Reading the interface of a minibinder for a DUF465 protein

The starting design is an 87-residue helical minibinder that sits against a DUF465 domain-containing protein from Candidatus Contendobacter odensis. Its second helix lies on a helical surface of the target, and its fourth helix reaches toward a target loop.

Target sequence: MEMTEIENYKRQLGELRIEHRDLDQVIVRLSEDPLVDELQLKRLKKRKLMLKDMIAHLENKLIPDLNA

Starting binder sequence: MSEEERRRRGRFSREERDRAWVFLYRAGLEVLREASSDESPEELVAELLRRALEAVVSEEVREVIMEEGLDLAFDVVRALLRRRRAQ

The predicted pose of the binder on its target:
């Protein structure tokens, strides 16, 4: 894996980790609201799971052996 | 697409709008913490947009705020004021 690719993956991973943390904080607060838009909350929880999967995928790409 | 359809749906995906909404909500928590009880929703939206545009790093989120930020910020402020009253 080229150094430019590694640097790009690390940058993307950092951005995803920040978004995941920020989104989690918002979800917690919205879950405490009895009048929350339930469809919106469901979409945000789905995105949180997607971010978790994307993070895991990028973490695996930064490990040298990707099933070669 | 008609102008009415564009306003209701926007030119951005639901995902792009949700990301901007989350960003605005987080910025709005700070705005409300500093606000006096006599500020109108319109005043809160104006301050929210000002702060959000100063703080945003993501180009994707900035673009959504520049084009649809007023509508999103009103929705965010309504949600935040609703939560304050429910406490």
């Amino acid at each position: 894996m080229e150094m430019t690719e590694i640097e790009n993956y690390k940058r993307q991973l950092g951005e995803l980790r920040i978004e995941h943390r920020d989104l989690d904080q918002v979800i917690v607060r919205l879950s405490e609201d009895p009048l929350v838009d339930e469809l919106q909350l469901k979409r945000l929880k789905k995105r949180k799971l997607m971010l978790k999967d994307m993070i895991a995928h990028l973490e695996n790409k930064l490990i040298p052996d990707l099933n070669a | 697409m008609s102008e009415e359809e564009r306003r209701r749906r926007g030119r951005f995906s639901r995902e792009e709008r949700d990301r901007a909404w989350v960003f605005l909500y987080r910025a709005g928590l700070e705005v409300l913490r500093e606000a006096s009880s006599d500020e109108s929703p319109e005043e809160l939206v104006a301050e929210l947009l000002r702060r959000a545009l100063e703080a945003v790093v993501s180009e994707e989120v900035r673009e959504v705020i520049m084009e649809e930020g007023l509508d999103l910020a009103f929705d965010v402020v309504r949600a935040l004021l609703r939560r304050r009253r429910a406490q």

Binder W21, V22 and Y25 cover a hydrophobic patch made of target L23, V26, L30 and L44. Around it, binder D18, R19, R26, R82 and R83 form salt bridges with the target. All structures and binding effects here are computed, with a model scoring each interface, and none is measured. Each design carries mutations in the binder and is compared with the parent sequence, meaning the best design so far.

1. What happens when R82M puts methionine in helix 4? The design is predicted to bind far more weakly. In the parent sequence, R82 forms a salt bridge with target D33 and rests against target L35, whereas the mutant cannot be placed reliably on the target. Methionine is long and flexible but uncharged, which suggests that reach alone is not enough beside this acidic loop.

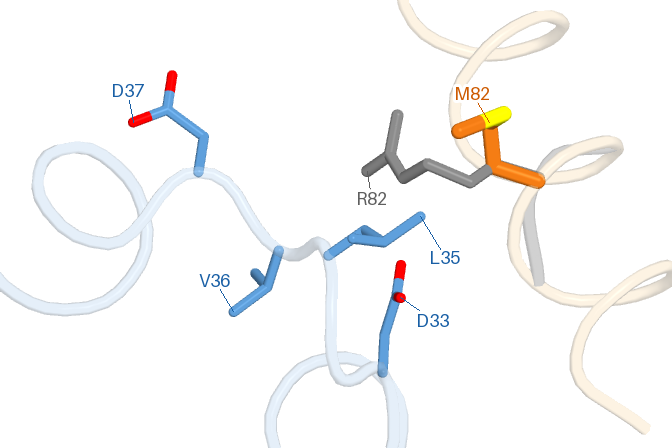
R82M is overlaid on the parent's pose, with the old side chain gray, the new one orange, and target D33, L35, V36 and D37 blue. Only one of the repeated predictions is pictured each time, with dashes for its possible hydrogen bonds; some don't hold up in repeat predictions, and the text doesn't count them.

2. How do D18E, R19H, W21S and Y25V fare together in helix 2? They bring a large predicted loss. D18 and R19 originally pair with target R43 and E19, while both aromatic rings touch target L30. No dependable binding arrangement emerges afterward. Shrinking two rings probably uncovers the hydrophobic patch, though the altered salt bridge partners may matter too.

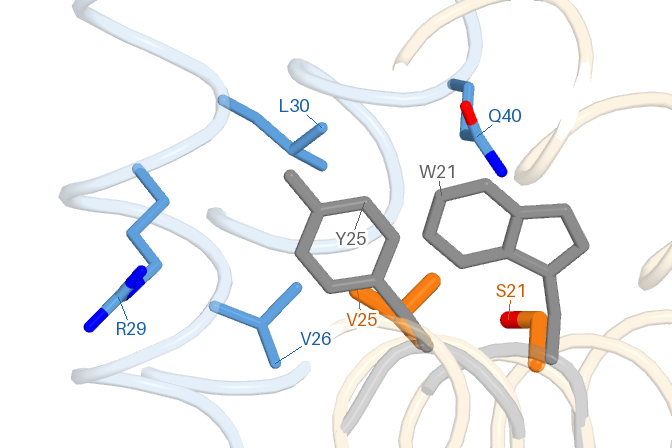
Y25V and W21S are overlaid on the parent's pose beside target V26, R29, L30 and Q40.

3. What does V22E do on its own? Predicted affinity falls sharply, and the binder's position becomes uncertain. The valine nestles among target L23, V26 and L44. Glutamate would have to shed water to enter this nonpolar pocket, with acidic target E19 and D22 nearby, so a badly placed charge is the likely cause.

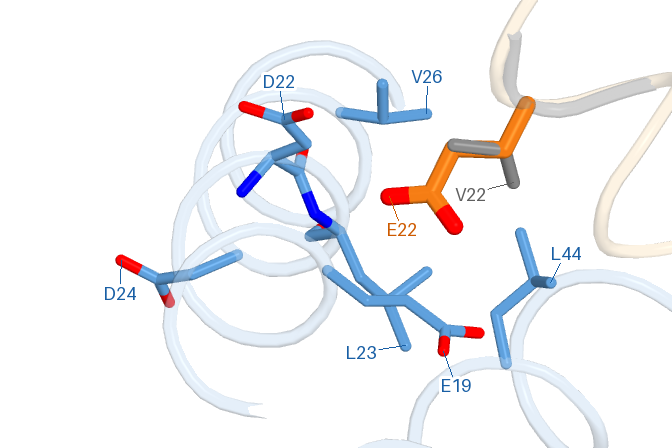
V22E is superimposed on the parent's pose among target E19, D22, L23, V26 and L44.

4. What follows from combining R14D, E15G, Y25D and R26Y? The design is far inferior by the score and has no trustworthy pose. The parent's Y25 lies against target V26, R29 and L30, and its R26 pairs with target D22. Both that ring and that charge are removed, and glycine may loosen the helix, so no single mutation can be blamed.

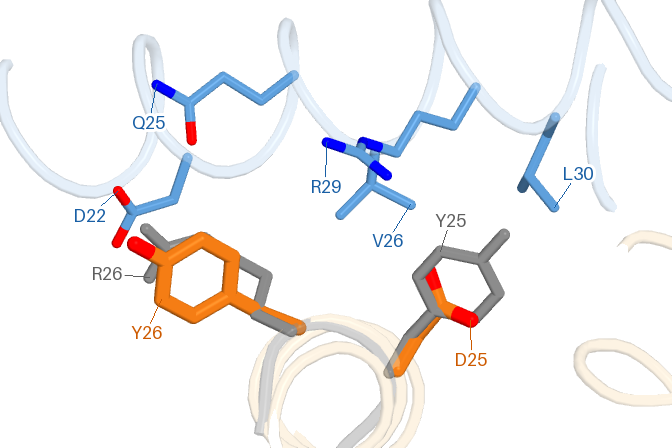
R26Y and Y25D are overlaid on the parent's pose near target D22, Q25, V26, R29 and L30.

5. How does the binder respond to E15R, R82Y, R83N and A86R? This set is predicted to weaken binding greatly, leaving the complex poorly defined. Binder E15 and A86 have no steady target partners, but R82 and R83 pair with target D33 and E32. Arginines added elsewhere apparently cannot make up for the changes at those two positions.

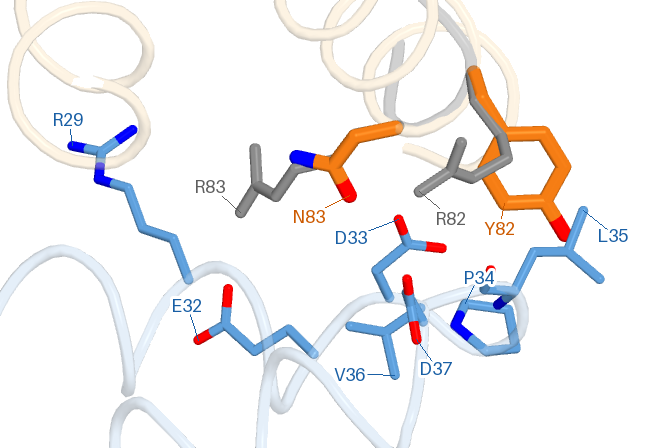
R82Y and R83N are superimposed on the parent's pose beside target R29, E32, D33 and L35.

6. What is the effect of exchanging one hydrophobic residue for another with W21L? The predicted loss is large. Tryptophan spans target L30 and Q40, while the leucine design finds no convincing placement. Since this is the only mutation, the position seems to need the breadth or reach of the tryptophan ring as well as its nonpolar character.

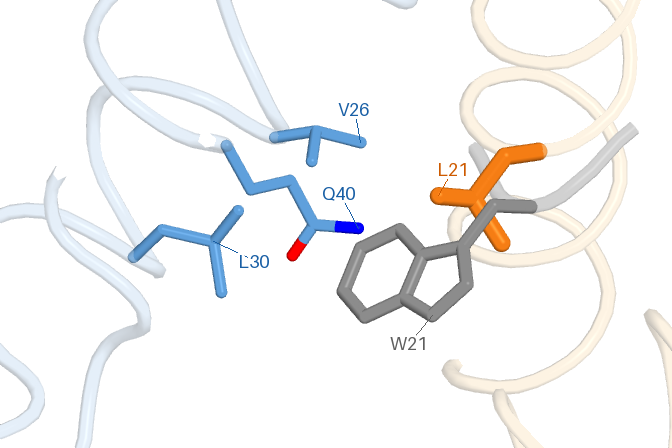
W21L is shown with target V26, L30 and Q40.

7. Where do W21S, V22Y, R26H and L29Y take the design? Predicted affinity falls steeply, and the new contacts cannot be read with confidence. Serine removes the ring that meets target L30 and Q40, and histidine is a poor stand-in for arginine opposite target D22. Tyrosine may also crowd the pocket that holds binder V22, but these effects cannot be separated.

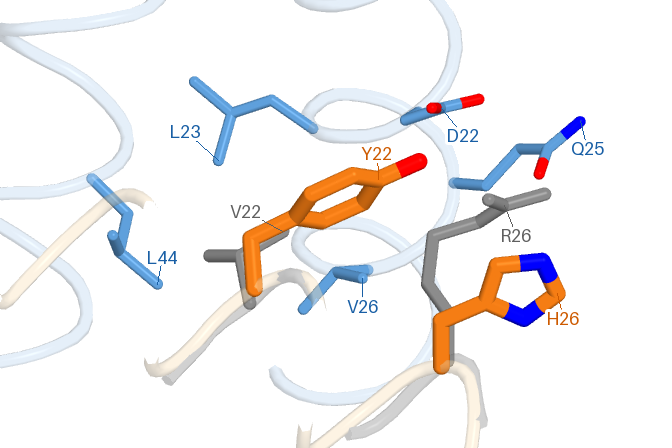
V22Y and R26H are overlaid on the parent's pose among target D22, L23, Q25, V26 and L44.

8. What if R82Q offers the target loop a polar amide? The design is predicted to bind much more weakly. Glutamine only grazes target L35, and the salt bridge to target D33 is gone. With methionine and glutamine both faring poorly, arginine's combination of length and positive charge appears to matter here.

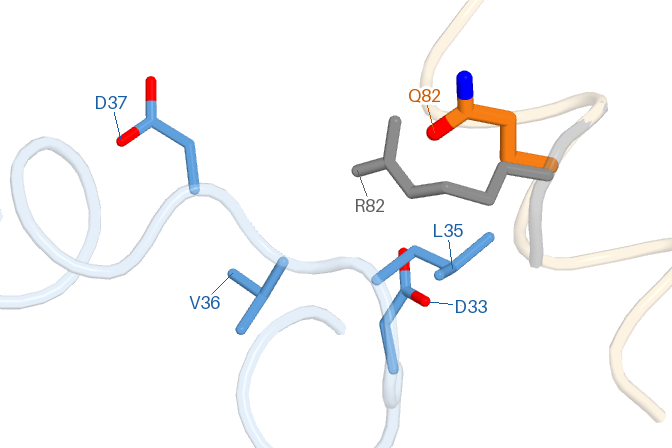
R82Q is shown beside target D33, L35, V36 and D37.

9. What comes of D18E, W21Y, P41V and L70V? The result is a large predicted loss, with no reliable model of the complex. Binder P41 and L70 make no lasting target contact, so their replacements may act through the fold. Glutamate lengthens the partner of target R43, and tyrosine offers a smaller ring to target L30 and Q40, either of which could upset the fit.

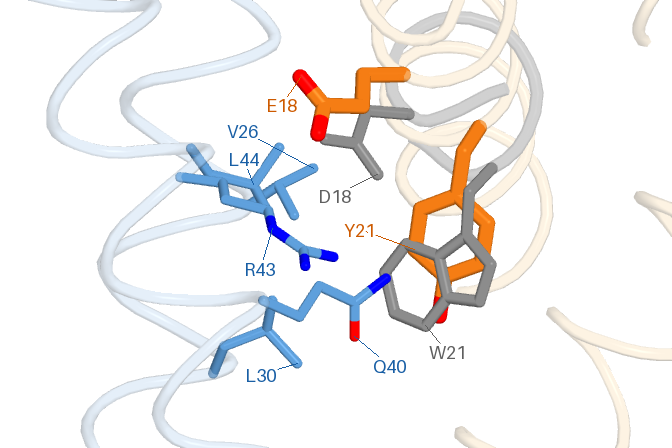
D18E and W21Y appear with target V26, L30, Q40, R43 and L44.

10. How does a design with E15V, R19V, R26N and L29Y compare? It is inferior by the score. The salt bridges to target E19 and D22 disappear, although V19 still touches the former. V15 now meets target R47, while target R29 takes a hydrogen bond from N26, a salt bridge from binder E30 and packing from Y29. These contacts seem not to repay the loss of the original charge pairs.

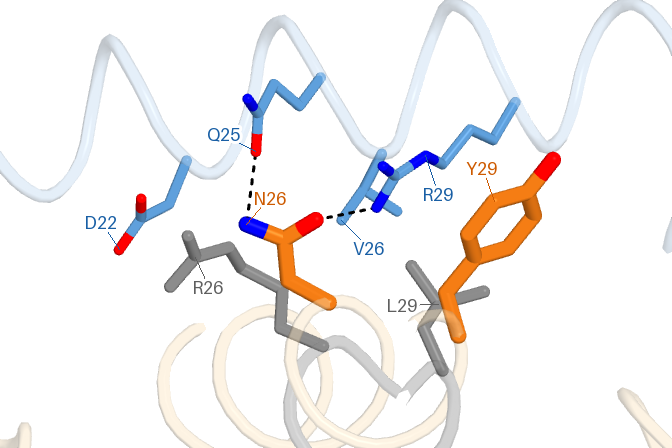
R26N and L29Y are drawn with target D22, Q25, V26 and R29.

11. What changes when R14Q neutralizes a charge in helix 2? Predicted affinity rises, and this design becomes the parent sequence. Binder R14 lies against target R43, bringing two positive charges close together. Glutamine keeps the contact without the charge, so relief of repulsion is the likely explanation.

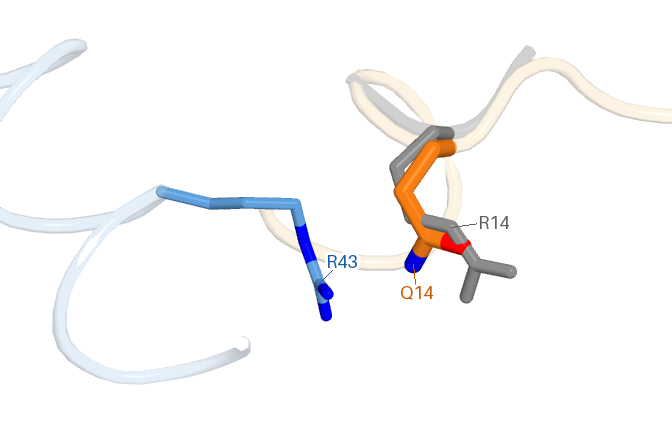
R14Q is shown next to target R43.

12. Does R8A, in helix 1, make a difference? It is predicted to weaken binding, so R8 stays. Neither arginine nor alanine makes a steady contact with the target here, and the contacts do not explain the loss.

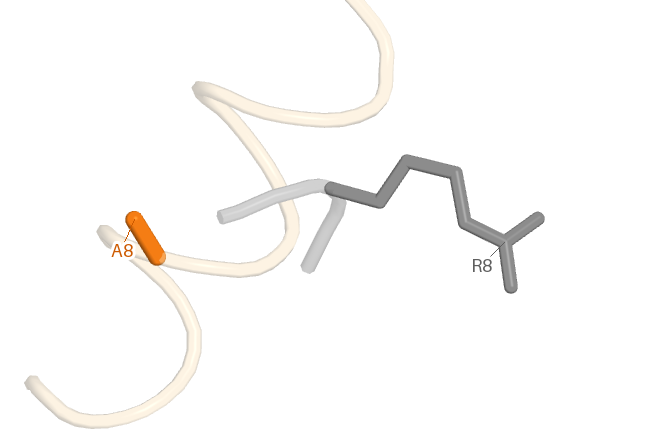
R8A is shown with the old binder laid onto the new pose and no target residue near enough to draw.

13. What happens when L29W introduces a larger side chain? Predicted affinity is about the same, and the parent sequence is kept. Leucine and tryptophan both lean on target R29. The larger ring finds no new partner, which suggests that there is room for bulk here but little reward for it.

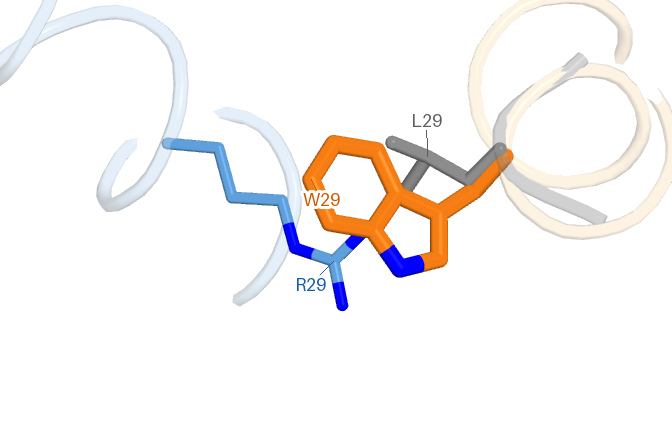
L29W is shown against target R29.

14. How do A27R, L29I, V57S and A79R work out? The design is predicted to bind more tightly, and all four mutations pass into the parent sequence. R27 forms a salt bridge with target D22, which binder R26 gives up as it trades packing on target V26 for target Q25. R79 hydrogen bonds to target Q40, where alanine only brushes target D33. I29 keeps the contact with target R29, while binder Y25 loses its own and binder R83 gains a hydrogen bond to that residue's backbone. S57 just grazes target E15. The new arginines plausibly help by reaching polar groups that alanine cannot, but no mutation is tested alone.

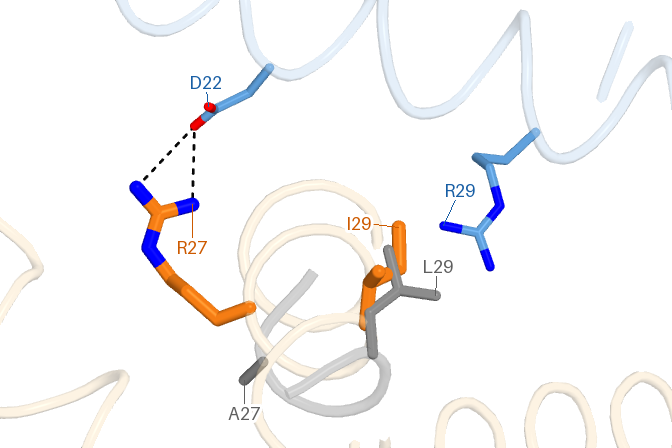
L29I and A27R are drawn with target D22 and R29.

15. What is the result of V22I, I29L, L32V and R79L? It is a predicted loss, so none is retained. L79 cannot hydrogen bond to target Q40 and only skims target L30 and D33. I22 keeps target L23 and L44 but exchanges target V26 for D22. Binder L29 and Y25 both touch target R29, and V32 has no steady partner. The missing hydrogen bond or the altered pocket fit could be responsible.

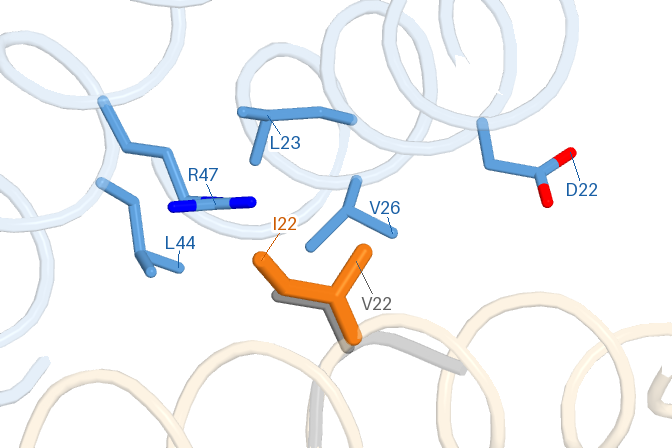
V22I is shown among target D22, L23, V26, L44 and R47.

16. What do S36P, V61L, F74R and R83A do together? Predicted binding is essentially unchanged, and the parent sequence stands. The first three positions have no steady target contact before or after. A83 only brushes target D33, giving up the salt bridge to target E32 and the hydrogen bond to the backbone of target R29. It also removes a positive charge from beside that arginine, so the effects may cancel.

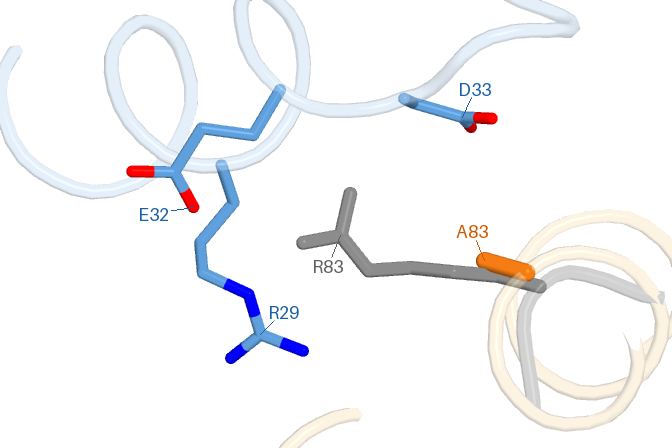
R83A is shown near target R29, E32 and D33.

The best design overall is design 14, which carries R14Q, A27R, L29I, V57S and A79R. It has a confidently modelled interface and is predicted to bind far more tightly than the starting design.

Final binder sequence: MSEEERRRRGRFSQEERDRAWVFLYRRGIEVLREASSDESPEELVAELLRRALEAVSSEEVREVIMEEGLDLAFDVVRRLLRRRRAQ

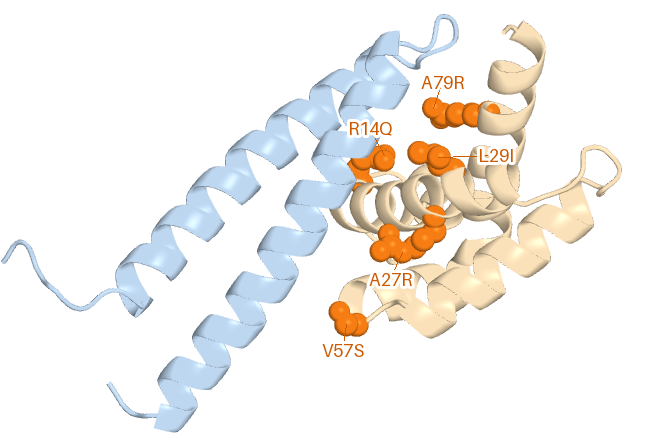
The whole final complex is shown with the target pale blue, the binder pale orange, and side chains that differ from the start as orange spheres.

The predictions favor a closely fitted hydrophobic center on binder helix 2: a broad tryptophan at 21 over target L30 and Q40, and a compact valine at 22 among target L23, V26 and L44. Binder Y25 completes the cover, though it is only ever mutated alongside other residues. On helix 4, they favor arginine at 82, even though the final model retains only its packing on target L35, so the starting salt bridge may not be the whole reason.

Around that center, the favored design matches the target's polar groups. Binder D18 and a neutral Q14 face target R43, binder E15 pairs with target R47, and arginines at binder positions 19, 27 and 79 reach target E19, D22 and Q40. Binder positions 29 and 83 appear more tolerant. The predictions argue against putting an acid at binder position 22, shrinking the side chain at 21, neutralizing 82, or leaving a positive charge at 14 against target R43.